# Designing a Nanobody Against the Formate Dehydrogenase F4B Subunit

The target is the F4B subunit of formate dehydrogenase from an alphaproteobacterium; the chain shown may be one domain of it. The binder is a nanobody, a single antibody domain of 120 residues that reaches its target mainly through three loops, CDR1, CDR2 and CDR3.

Target sequence: MNNHAQNPVDGDLAPDAAMFLHLVERLMATQPELTPVQAGILVAAREDIARDSRTFARLFGMAHAIVLRELNALVQSGDLLTVTKRDARTLRTHYLPTTGRTSTDNPDLPPHSPAG

Starting binder sequence: DVQLVESGGGLVQPGGSLRLSCAASGDTFIFLVMGWYRQAPGKQRELVATITSGGRTNYADSVKGRFTISRDNAKNTVYLQMNSLRPEDTAVYYCNAFRVGPNMRIDDYWGQGTLVTVSS

Predicted complex (target, then binder):
């Protein structure tokens, strides 16, 4: 069943894009050092929209190299994302939001990339 | 297509002021976030200031109280007023504009940069 959602009345942002932008704006208000793309990567990971660099690049229409640059800077400057796998051939980088932010020094957790 | 054109860079004495401008040409879309970043030789690009379409601003600690970001949505233009300039502010300043389109596509544009040199 196909809805006629492809014909918006006045060209306003789709509701899910508006929600994504709202979350990005809220995140940047509390994390002012993030670029908008870095905030987008983190929001997409938290919302389970994209949890690897190639999926993020494809869904948001960005060059993979640009996503990798922003992701690497984000991971390097804080502990907001945890890299779980990096493909050496394609550089596709898988990640998860860092759980709880207060548990980064839990001795039962596997080591992360360089601690803060 | 969209191009960001920076202007207003130049040579200025310590304690002086400059005003940077960045105009987005080619389209009437309002960007969610516009901002300024800078890169000094041998250093990584760093945040200077951002401003949302609603007027919310964020500043790097190193520039708070000295720099002011503002925007004119009708002109798709962002400004950076830089006062009390120091030699450490010497860098290429890049304009950035960010939005998300109706298909969740991110449009993230960067200008070519404008050089600011603070030197006696």
């Amino acid at each position: 069943m196909n809805n006629h959602a492809q014909n918006p009345v006045d060209g306003d942002l789709a509701p899910d894009a508006a929600m994504f932008l709202h979350l990005v704006e809220r995140l940047m208000a509390t994390q002012p050092e993030l670029t908008p793309v870095q905030a987008g990567i983190l929001v997409a990971a938290r919302e389970d929209i994209a949890r690897d660099s190639r999926t993020f690049a494809r869904l948001f229409g960005m060059a993979h190299a640009i996503v990798l640059r922003e992701l690497n800077a984000l991971v390097q400057s804080g502990d907001l994302l945890t890299v779980t796998k990096r493909d050496a051939r394609t550089l596709r980088t898988h990640y998860l939001p860092t759980t709880g932010r207060t548990s980064t020094d839990n001795p039962d957790l596997p080591p992360h990339s360089p601690a803060g | 297509d969209v191009q960001l054109v920076e202007s207003g860079g130049g040579l200025v004495q310590p304690g002086g002021s400059l005003r940077l401008s960045c105009a987005a040409s080619g389209d009437t879309f309002i960007f969610l976030v516009m901002g300024w970043y800078r890169q000094a030789p041998g250093k990584q690009r760093e945040l200077v200031a951002t401003i949302t379409s609603g007027g919310r601003t964020n500043y790097a600690d190193s520039v708070k109280g000295r720099f002011t970001i503002s925007r004119d949505n009708a002109k798709n233009t962002v400004y950076l007023q830089m006062n009390s300039l120091r030699p450490e502010d010497t860098a290429v300043y890049y304009c950035n504009a960010f939005r998300v389109g109706p298909n969740m596509r991110i449009d993230d544009y960067w200008g070519q940069g404008t050089l600011v040199t603070v030197s006696s």

Residues are numbered sequentially along each chain. The site on the target is largely helical and greasy. F20, L21, V24, M28 and A29 offer nonpolar surface, as do P36, V37, F56, L59 and F60, while D16, E25 and E70 add negative charge. A loop from P32 to L34 adds more nonpolar surface.

No binding was measured for this document: the structures and the effects described are all computed. The starting design had no confidently modelled position on the target, so its contacts were unknown. It served as the first current lead.

## 1. R105->G

R105 sits late in CDR3 of the binder. Glycine removes its long, positively charged side chain and leaves a more flexible backbone. What the arginine touched was unknown.

The predicted affinity of this variant was flagged down, and the starting design stayed the current lead. Glycine's position was no better defined, so the contacts do not explain the drop.

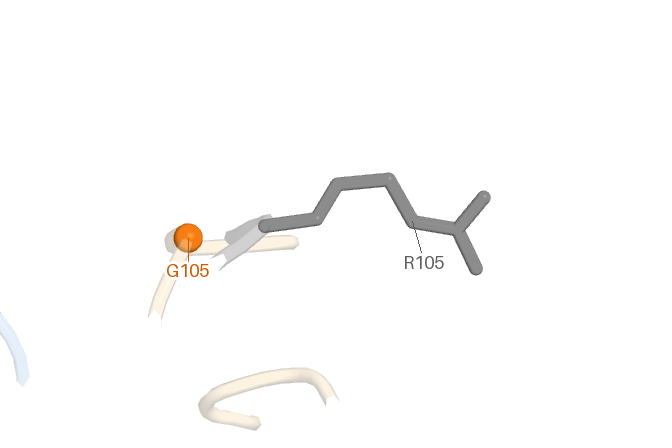
Close-up of R105->G, with the old side chain gray, the new one orange and the old binder laid onto the new pose; no target residue is close enough to be drawn. Only one of the repeated predictions is pictured each time, with dashes for its possible hydrogen bonds; a bond that most other predictions lack is treated as absent in the text.

## 2. V33->I/G101->F

V33 lies in CDR1 and G101 in CDR3. The first replacement adds one carbon to a nonpolar side chain; the second puts a large aromatic ring where there was no side chain. Neither old residue had a known contact.

Relative to the current lead, V33->I/G101->F was predicted to make a poorer binder, and it was not carried forward. No reliable contacts emerged, and the pair cannot be separated. The bulk of phenylalanine may have disturbed the loop, but that is only an inference.

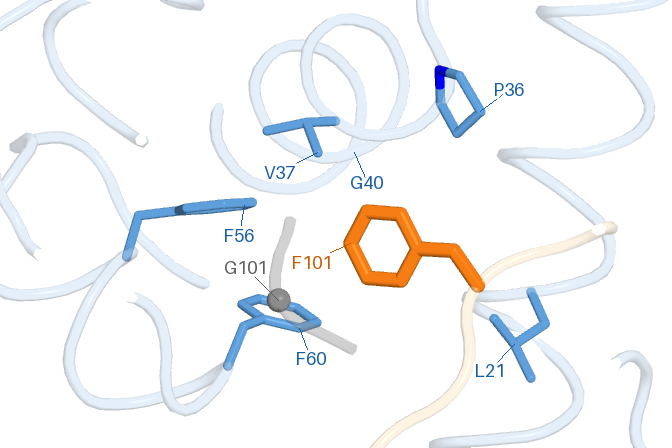
Close-up of G101->F, the old binder laid onto the new pose, near the target's L21, P36, V37, G40, F56 and F60.

## 3. M104->P

M104 is a long, flexible, nonpolar residue in CDR3. Proline is shorter and locks the backbone. The methionine's partners on the target were not known.

After M104->P, the predicted affinity for the target was lower, and the lead did not change. The new residue had no dependable contacts either; lost flexibility is a possible reason.

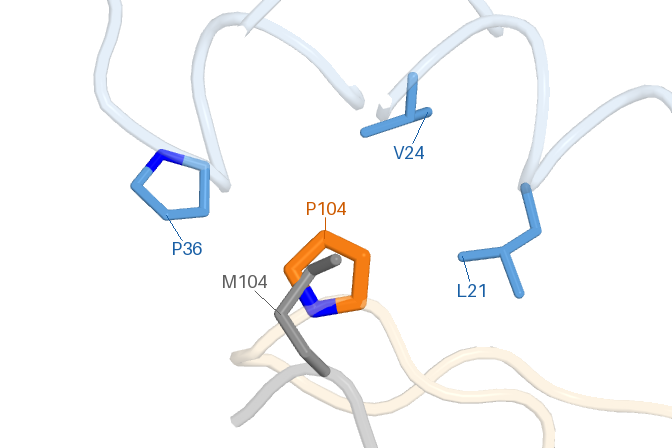
Close-up of M104->P, the old binder laid onto the new pose, near the target's L21, V24 and P36.

## 4. F98->W

F98 stands near the start of CDR3. Tryptophan keeps the aromatic character but is larger and carries a polar ring nitrogen. No contact could be assigned to the phenylalanine.

The computed affinity flag for F98->W read down, so the starting design was kept. The variant also lacked a trustworthy pose, and the extra size is only a tentative explanation.

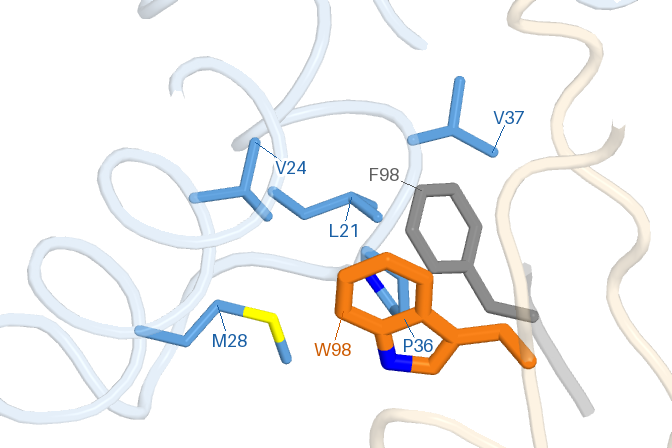
Close-up of F98->W, with the target's L21, V24, M28, P36 and V37.

## 5. L32->P/G54->S/R105->G

This variant changed all three loops: L32 in CDR1 to rigid proline, G54 in CDR2 to small, polar serine, and R105 in CDR3 to glycine. None of the old residues had an established contact.

Relative to the current lead, the triple variant was predicted to be a poorer binder, and it was set aside. R105->G had also scored worse alone, but the shares of the other two replacements remain unknown, and no contacts clarify them.

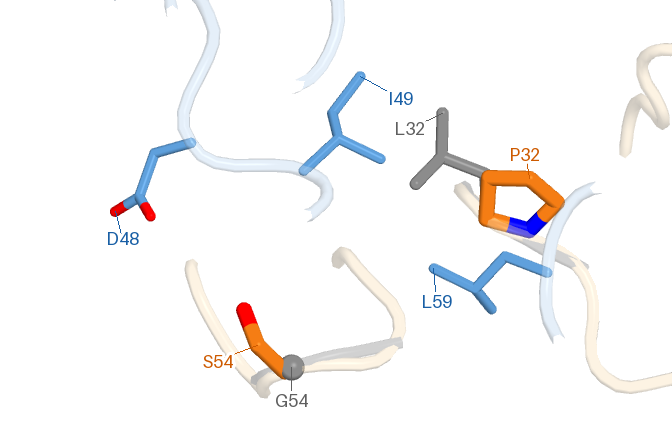
Close-up of L32->P and G54->S, the old binder laid onto the new pose, near the target's D48, I49 and L59.

## 6. N103->V/M104->Y

These neighbors lie in CDR3. Valine replaces a polar side chain with a nonpolar one, and tyrosine replaces flexible methionine with a ring bearing a hydroxyl. The old pair's contacts were undetermined.

With N103->V/M104->Y in place, affinity was predicted to be lower, and the lead stood. The model did not settle on a position for either new residue, so the cause is open.

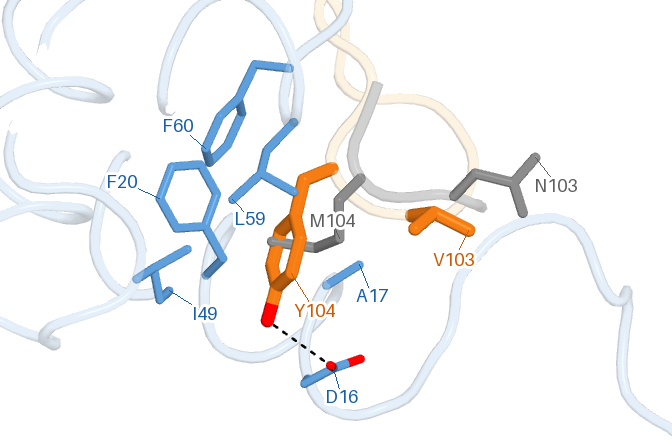
Close-up of N103->V and M104->Y, with the target's D16, A17, F20, I49, L59 and F60.

## 7. G101->E/M104->K/R105->H

Three CDR3 residues changed together. G101 gained a negative charge, M104 exchanged a nonpolar side chain for a positive one, and R105 became histidine, which is smaller and less strongly basic. Their earlier contacts were unknown.

Predicted affinity was flagged down, leaving the starting design in the lead. Putting charges into a loop facing a greasy surface may be costly, but without a dependable pose this cannot be pinned on any one residue.

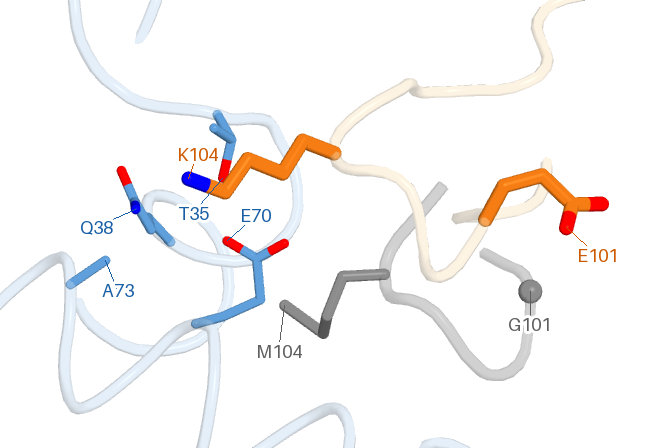
Close-up of G101->E and M104->K, the old binder laid onto the new pose, near the target's T35, Q38, E70 and A73.

## 8. R56->M/N58->Q

Both positions are in CDR2. Methionine removes the positive charge of R56, while glutamine keeps the amide of N58 on a longer side chain. Neither old residue had a defined partner.

Relative to the current lead, R56->M/N58->Q was predicted to give a poorer binder and was not kept. The contacts offer no explanation.

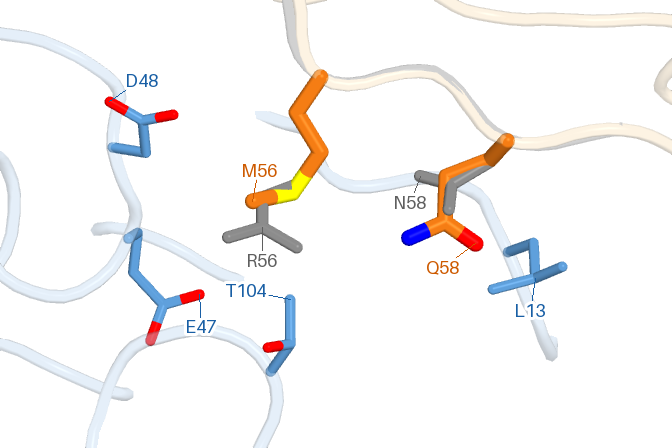
Close-up of R56->M and N58->Q, the old binder laid onto the new pose, near the target's L13, E47, D48 and T104.

## 9. V33->I/R56->S/R105->G

This variant combined a slightly larger nonpolar residue in CDR1, a small polar one in CDR2 and glycine in CDR3. The contacts of V33, R56 and R105 were still unknown.

After the three replacements, predicted affinity was far higher, and the variant became the current lead. I33 now packed against the target's M28 and P36, S56 had no lasting contact, and G105 only grazed F60. The nonpolar fit of I33 probably helped, but the gain belongs to the set: R105->G alone had scored worse, and V33->I had failed beside G101->F.

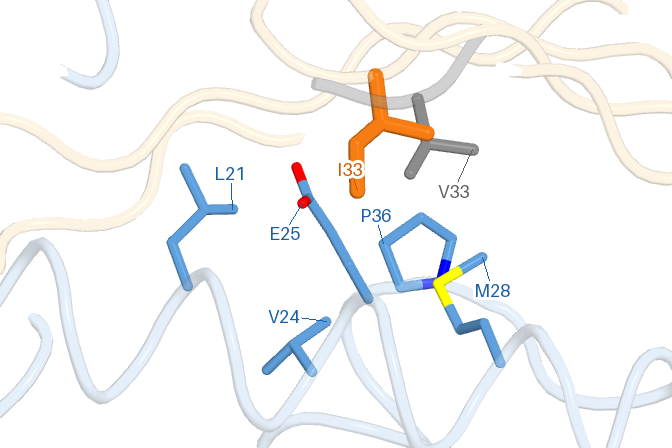
Close-up of V33->I, with the target's L21, V24, E25, M28 and P36.

## 10. I33->Y/V100->I/P102->I

I33 packed on the target's M28 and P36. In CDR3, V100 lightly touched L13 and A17, and P102 lightly touched L13 and A14. The replacements put a polar-tipped aromatic ring at 33 and isoleucine at the other two positions.

The predicted affinity flag was down, by a large margin, and the lead was retained. The confident pose disappeared. Tyrosine's bulk and hydroxyl may suit the nonpolar spot at 33 poorly, though the three changes were not separated.

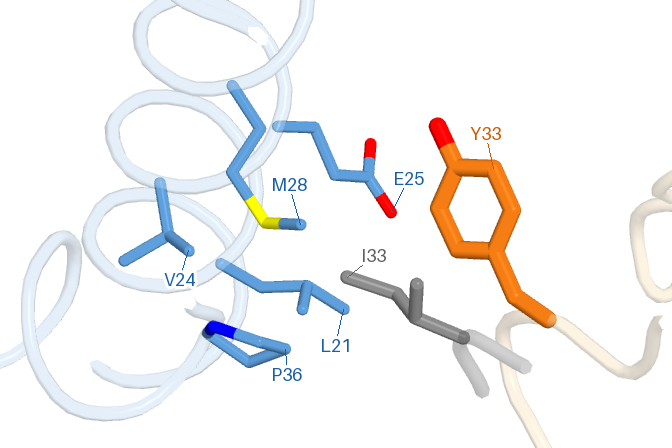
Close-up of I33->Y, with the target's L21, V24, E25, M28 and P36.

## 11. F98->Y

In the current lead, F98 packed on the target's P36 and V37. Tyrosine has nearly the same shape, with one added hydroxyl.

Relative to the current lead, F98->Y was predicted to make a far poorer binder, and F98 was kept. The reliable pose was lost. Since the hydroxyl is the only difference, its polarity beside proline and valine is the likely problem.

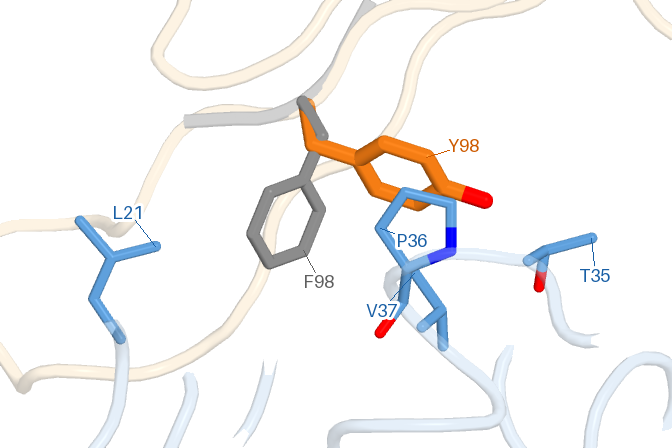
Close-up of F98->Y, the variant laid onto the earlier design's pose, near the target's L21, T35, P36 and V37.

## 12. R99->L

R99, next along CDR3, made no lasting contact with the target. Leucine removes its positive charge and replaces it with a shorter, nonpolar side chain.

After R99->L, predicted affinity was far lower, and the lead was unchanged. The model no longer gave a dependable pose. As the arginine had no steady partner, the contacts do not account for so large a loss.

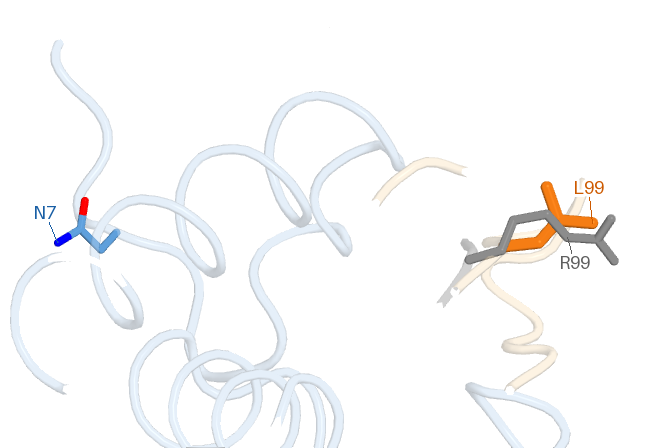
Close-up of R99->L, with the target's N7.

## 13. N58->L/G105->K

The side chain of N58 in CDR2 hydrogen-bonded to the backbone of the target's M28, and G105 grazed F60. Leucine trades polarity for nonpolar surface; lysine restores a positive charge at 105.

The flag for predicted affinity was up, and this variant became the current lead. L58 packed on A29 and P32, while K105 lightly touched F60 and G61. Elsewhere M104 gained packing on D16, and I33 lost its contact with M28. Nonpolar packing by L58 is a plausible source of the gain, but the two replacements were not tested apart.

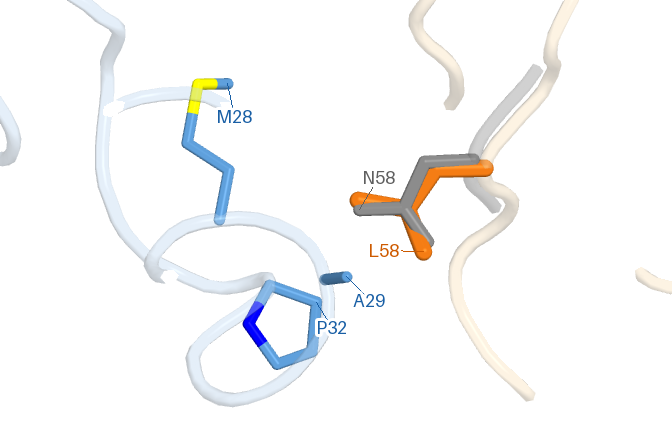
Close-up of N58->L, with the target's M28, A29 and P32.

## 14. L32->P

L32 in CDR1 packed on the target's L21. Proline is also nonpolar, but shorter and rigid.

Relative to the current lead, L32->P was predicted to be a far poorer binder, and L32 stayed. The binder settled in a different pose, with P32 against I49 and L59. Proline's rigidity may not suit this loop.

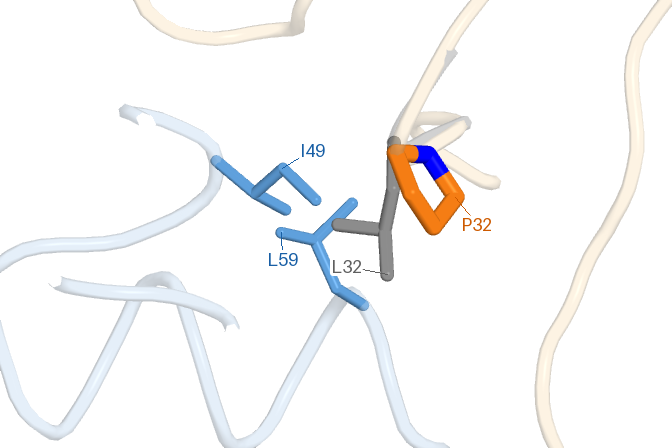
Close-up of L32->P, the old binder laid onto the new pose, near the target's I49 and L59.

## 15. F29->M/T50->L/L58->M

F29 in CDR1 packed on the target's P8, T50 in CDR2 lightly touched M28, and L58 packed on A29 and P32. All three replacements are flexible, nonpolar side chains.

After this triple change, the predicted affinity was far lower, and the lead held. M29 had no steady contact, L50 packed on M28, and M58 on M28 and A29. I33 moved from P36 to E25, S53 formed a hydrogen bond to E25, and L32 lost L21. The new contacts evidently did not compensate, perhaps because I33 had exchanged a nonpolar neighbor for a charged one.

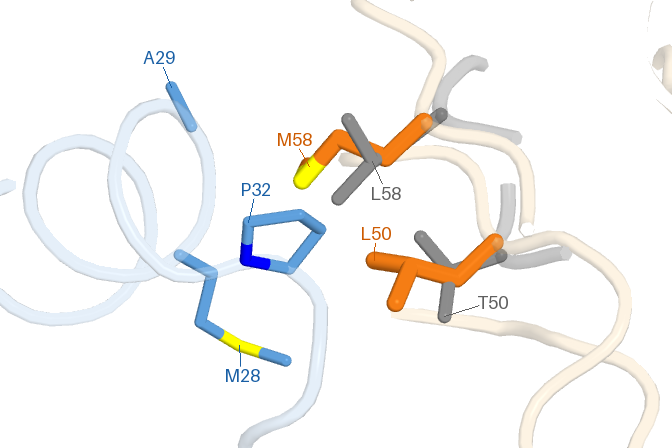
Close-up of T50->L and L58->M, with the target's M28, A29 and P32.

## 16. F29->L/L32->H/P102->L

F29 packed on the target's P8 and L32 on L21, while P102 had no lasting contact. The replacements were a smaller nonpolar residue, a polar ring and a more flexible nonpolar residue.

Predicted affinity was flagged down, and the lead was not replaced. L29 and H32 held no steady contact, and L102 only brushed L13. I33 again left P36 for E25, and L58 lost P32, although Y37 gained P36 and V100 gained L21. Polar histidine is a poor match for L21, but the changes came together.

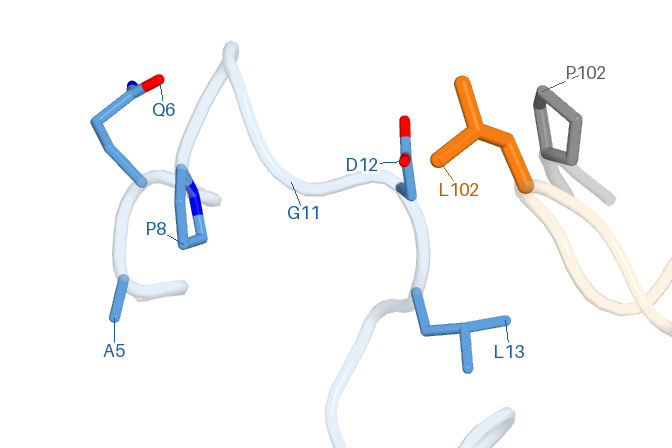
Close-up of P102->L, with the target's A5, Q6, P8, G11, D12 and L13.

## 17. V100->I

V100 in CDR3 packed on the target's F20. Isoleucine keeps the branched, nonpolar shape and adds one carbon.

Relative to the current lead, V100->I was predicted to make a better binder, and it became the new lead. I100 packed on both F20 and L21. The added nonpolar surface is the likely reason, and here a single replacement carries the whole gain.

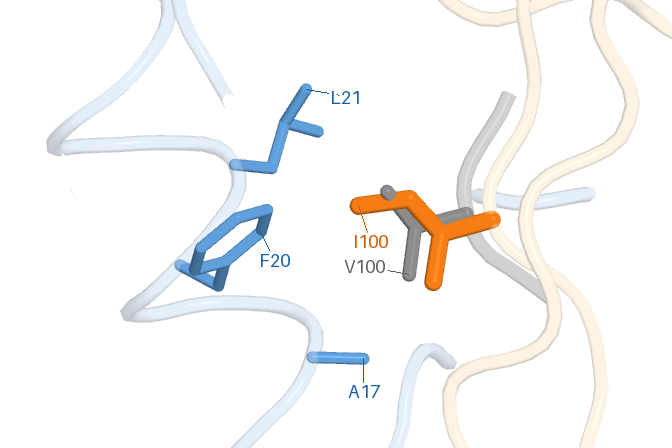
Close-up of V100->I, with the target's A17, F20 and L21.

## 18. N96->I/F98->W

N96, at the start of CDR3, lightly touched the target's P36, and F98 packed on P36 and V37. Isoleucine removes polarity at 96, while tryptophan enlarges the ring at 98.

After N96->I/F98->W, predicted affinity was far lower, and the lead from V100->I remained. Neither new residue had a dependable position. Tryptophan may be too large here, as F98->W alone had also scored worse, but the part played by N96->I is unknown.

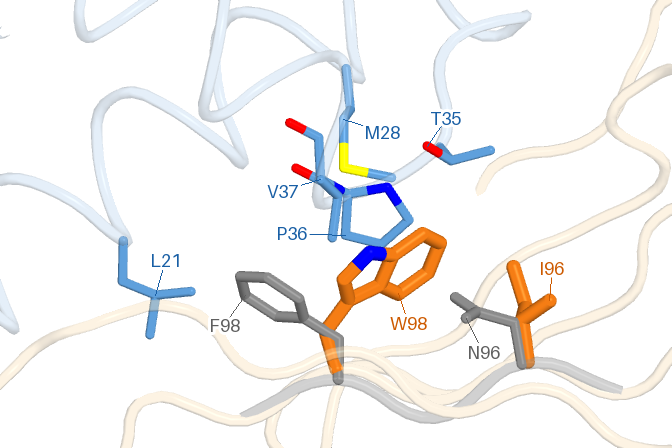
Close-up of N96->I and F98->W, the variant laid onto the earlier design's pose, near the target's L21, M28, T35, P36 and V37.

## The best design and what the target wants

The best design overall was the variant made by V100->I. It differs from the start by V33->I, R56->S, N58->L, V100->I and R105->K, and its predicted affinity is far higher.

Final binder sequence: DVQLVESGGGLVQPGGSLRLSCAASGDTFIFLIMGWYRQAPGKQRELVATITSGGSTLYADSVKGRFTISRDNAKNTVYLQMNSLRPEDTAVYYCNAFRIGPNMKIDDYWGQGTLVTVSS

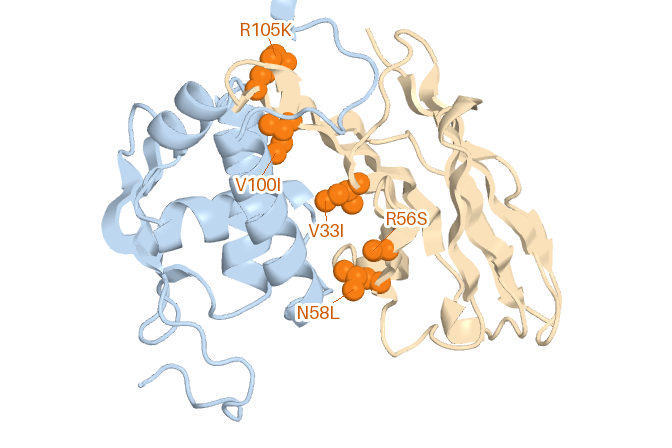
The whole final complex, target pale blue and binder pale orange, with the side chains that differ from the start as orange spheres.

The predictions favor a binder that meets this greasy helical surface with well-fitted nonpolar side chains. In CDR1, L32 packs on the target's D10, L13 and L21, and I33 on M28 and P36. Keep leucine at 32: proline scored worse both alone and in combination, and histidine failed within a set. Isoleucine is favored at 33, with less certainty, because it was never tested alone.

In CDR2, L58 packs on M28 and A29. Leucine came in with a gain shared with K105, while glutamine and methionine appeared only in poorer combinations.

CDR3 carries much of the interface. F98 packs on P36 and V37 and is best left alone, since tyrosine and tryptophan each scored worse by themselves. I100 covers F20 and L21, the clearest case for added nonpolar surface. M104 reaches D16, A17, F20 and F60; proline there was worse alone, and tyrosine and lysine were worse in company. I106 packs on F56, F60 and M62 and shares a backbone hydrogen bond with F60. R99 should also stay, though its contacts do not say why. Position 105 depends on context: glycine scored worse alone but belonged to a successful set, and lysine later joined another.

The framework helps too. The side chain of Y37 hydrogen-bonds to the backbone of L34 and packs on T35, L47 packs on P32, and W110 on T35. D108 packs on V37 but lies near E70, which has the same charge; no variant tested that possible weakness.

What the predictions advise against is polarity or excess bulk at the F98 contact, proline at 32 or 104, and bulky or charged replacements of G101, though the evidence on G101 comes only from combined changes.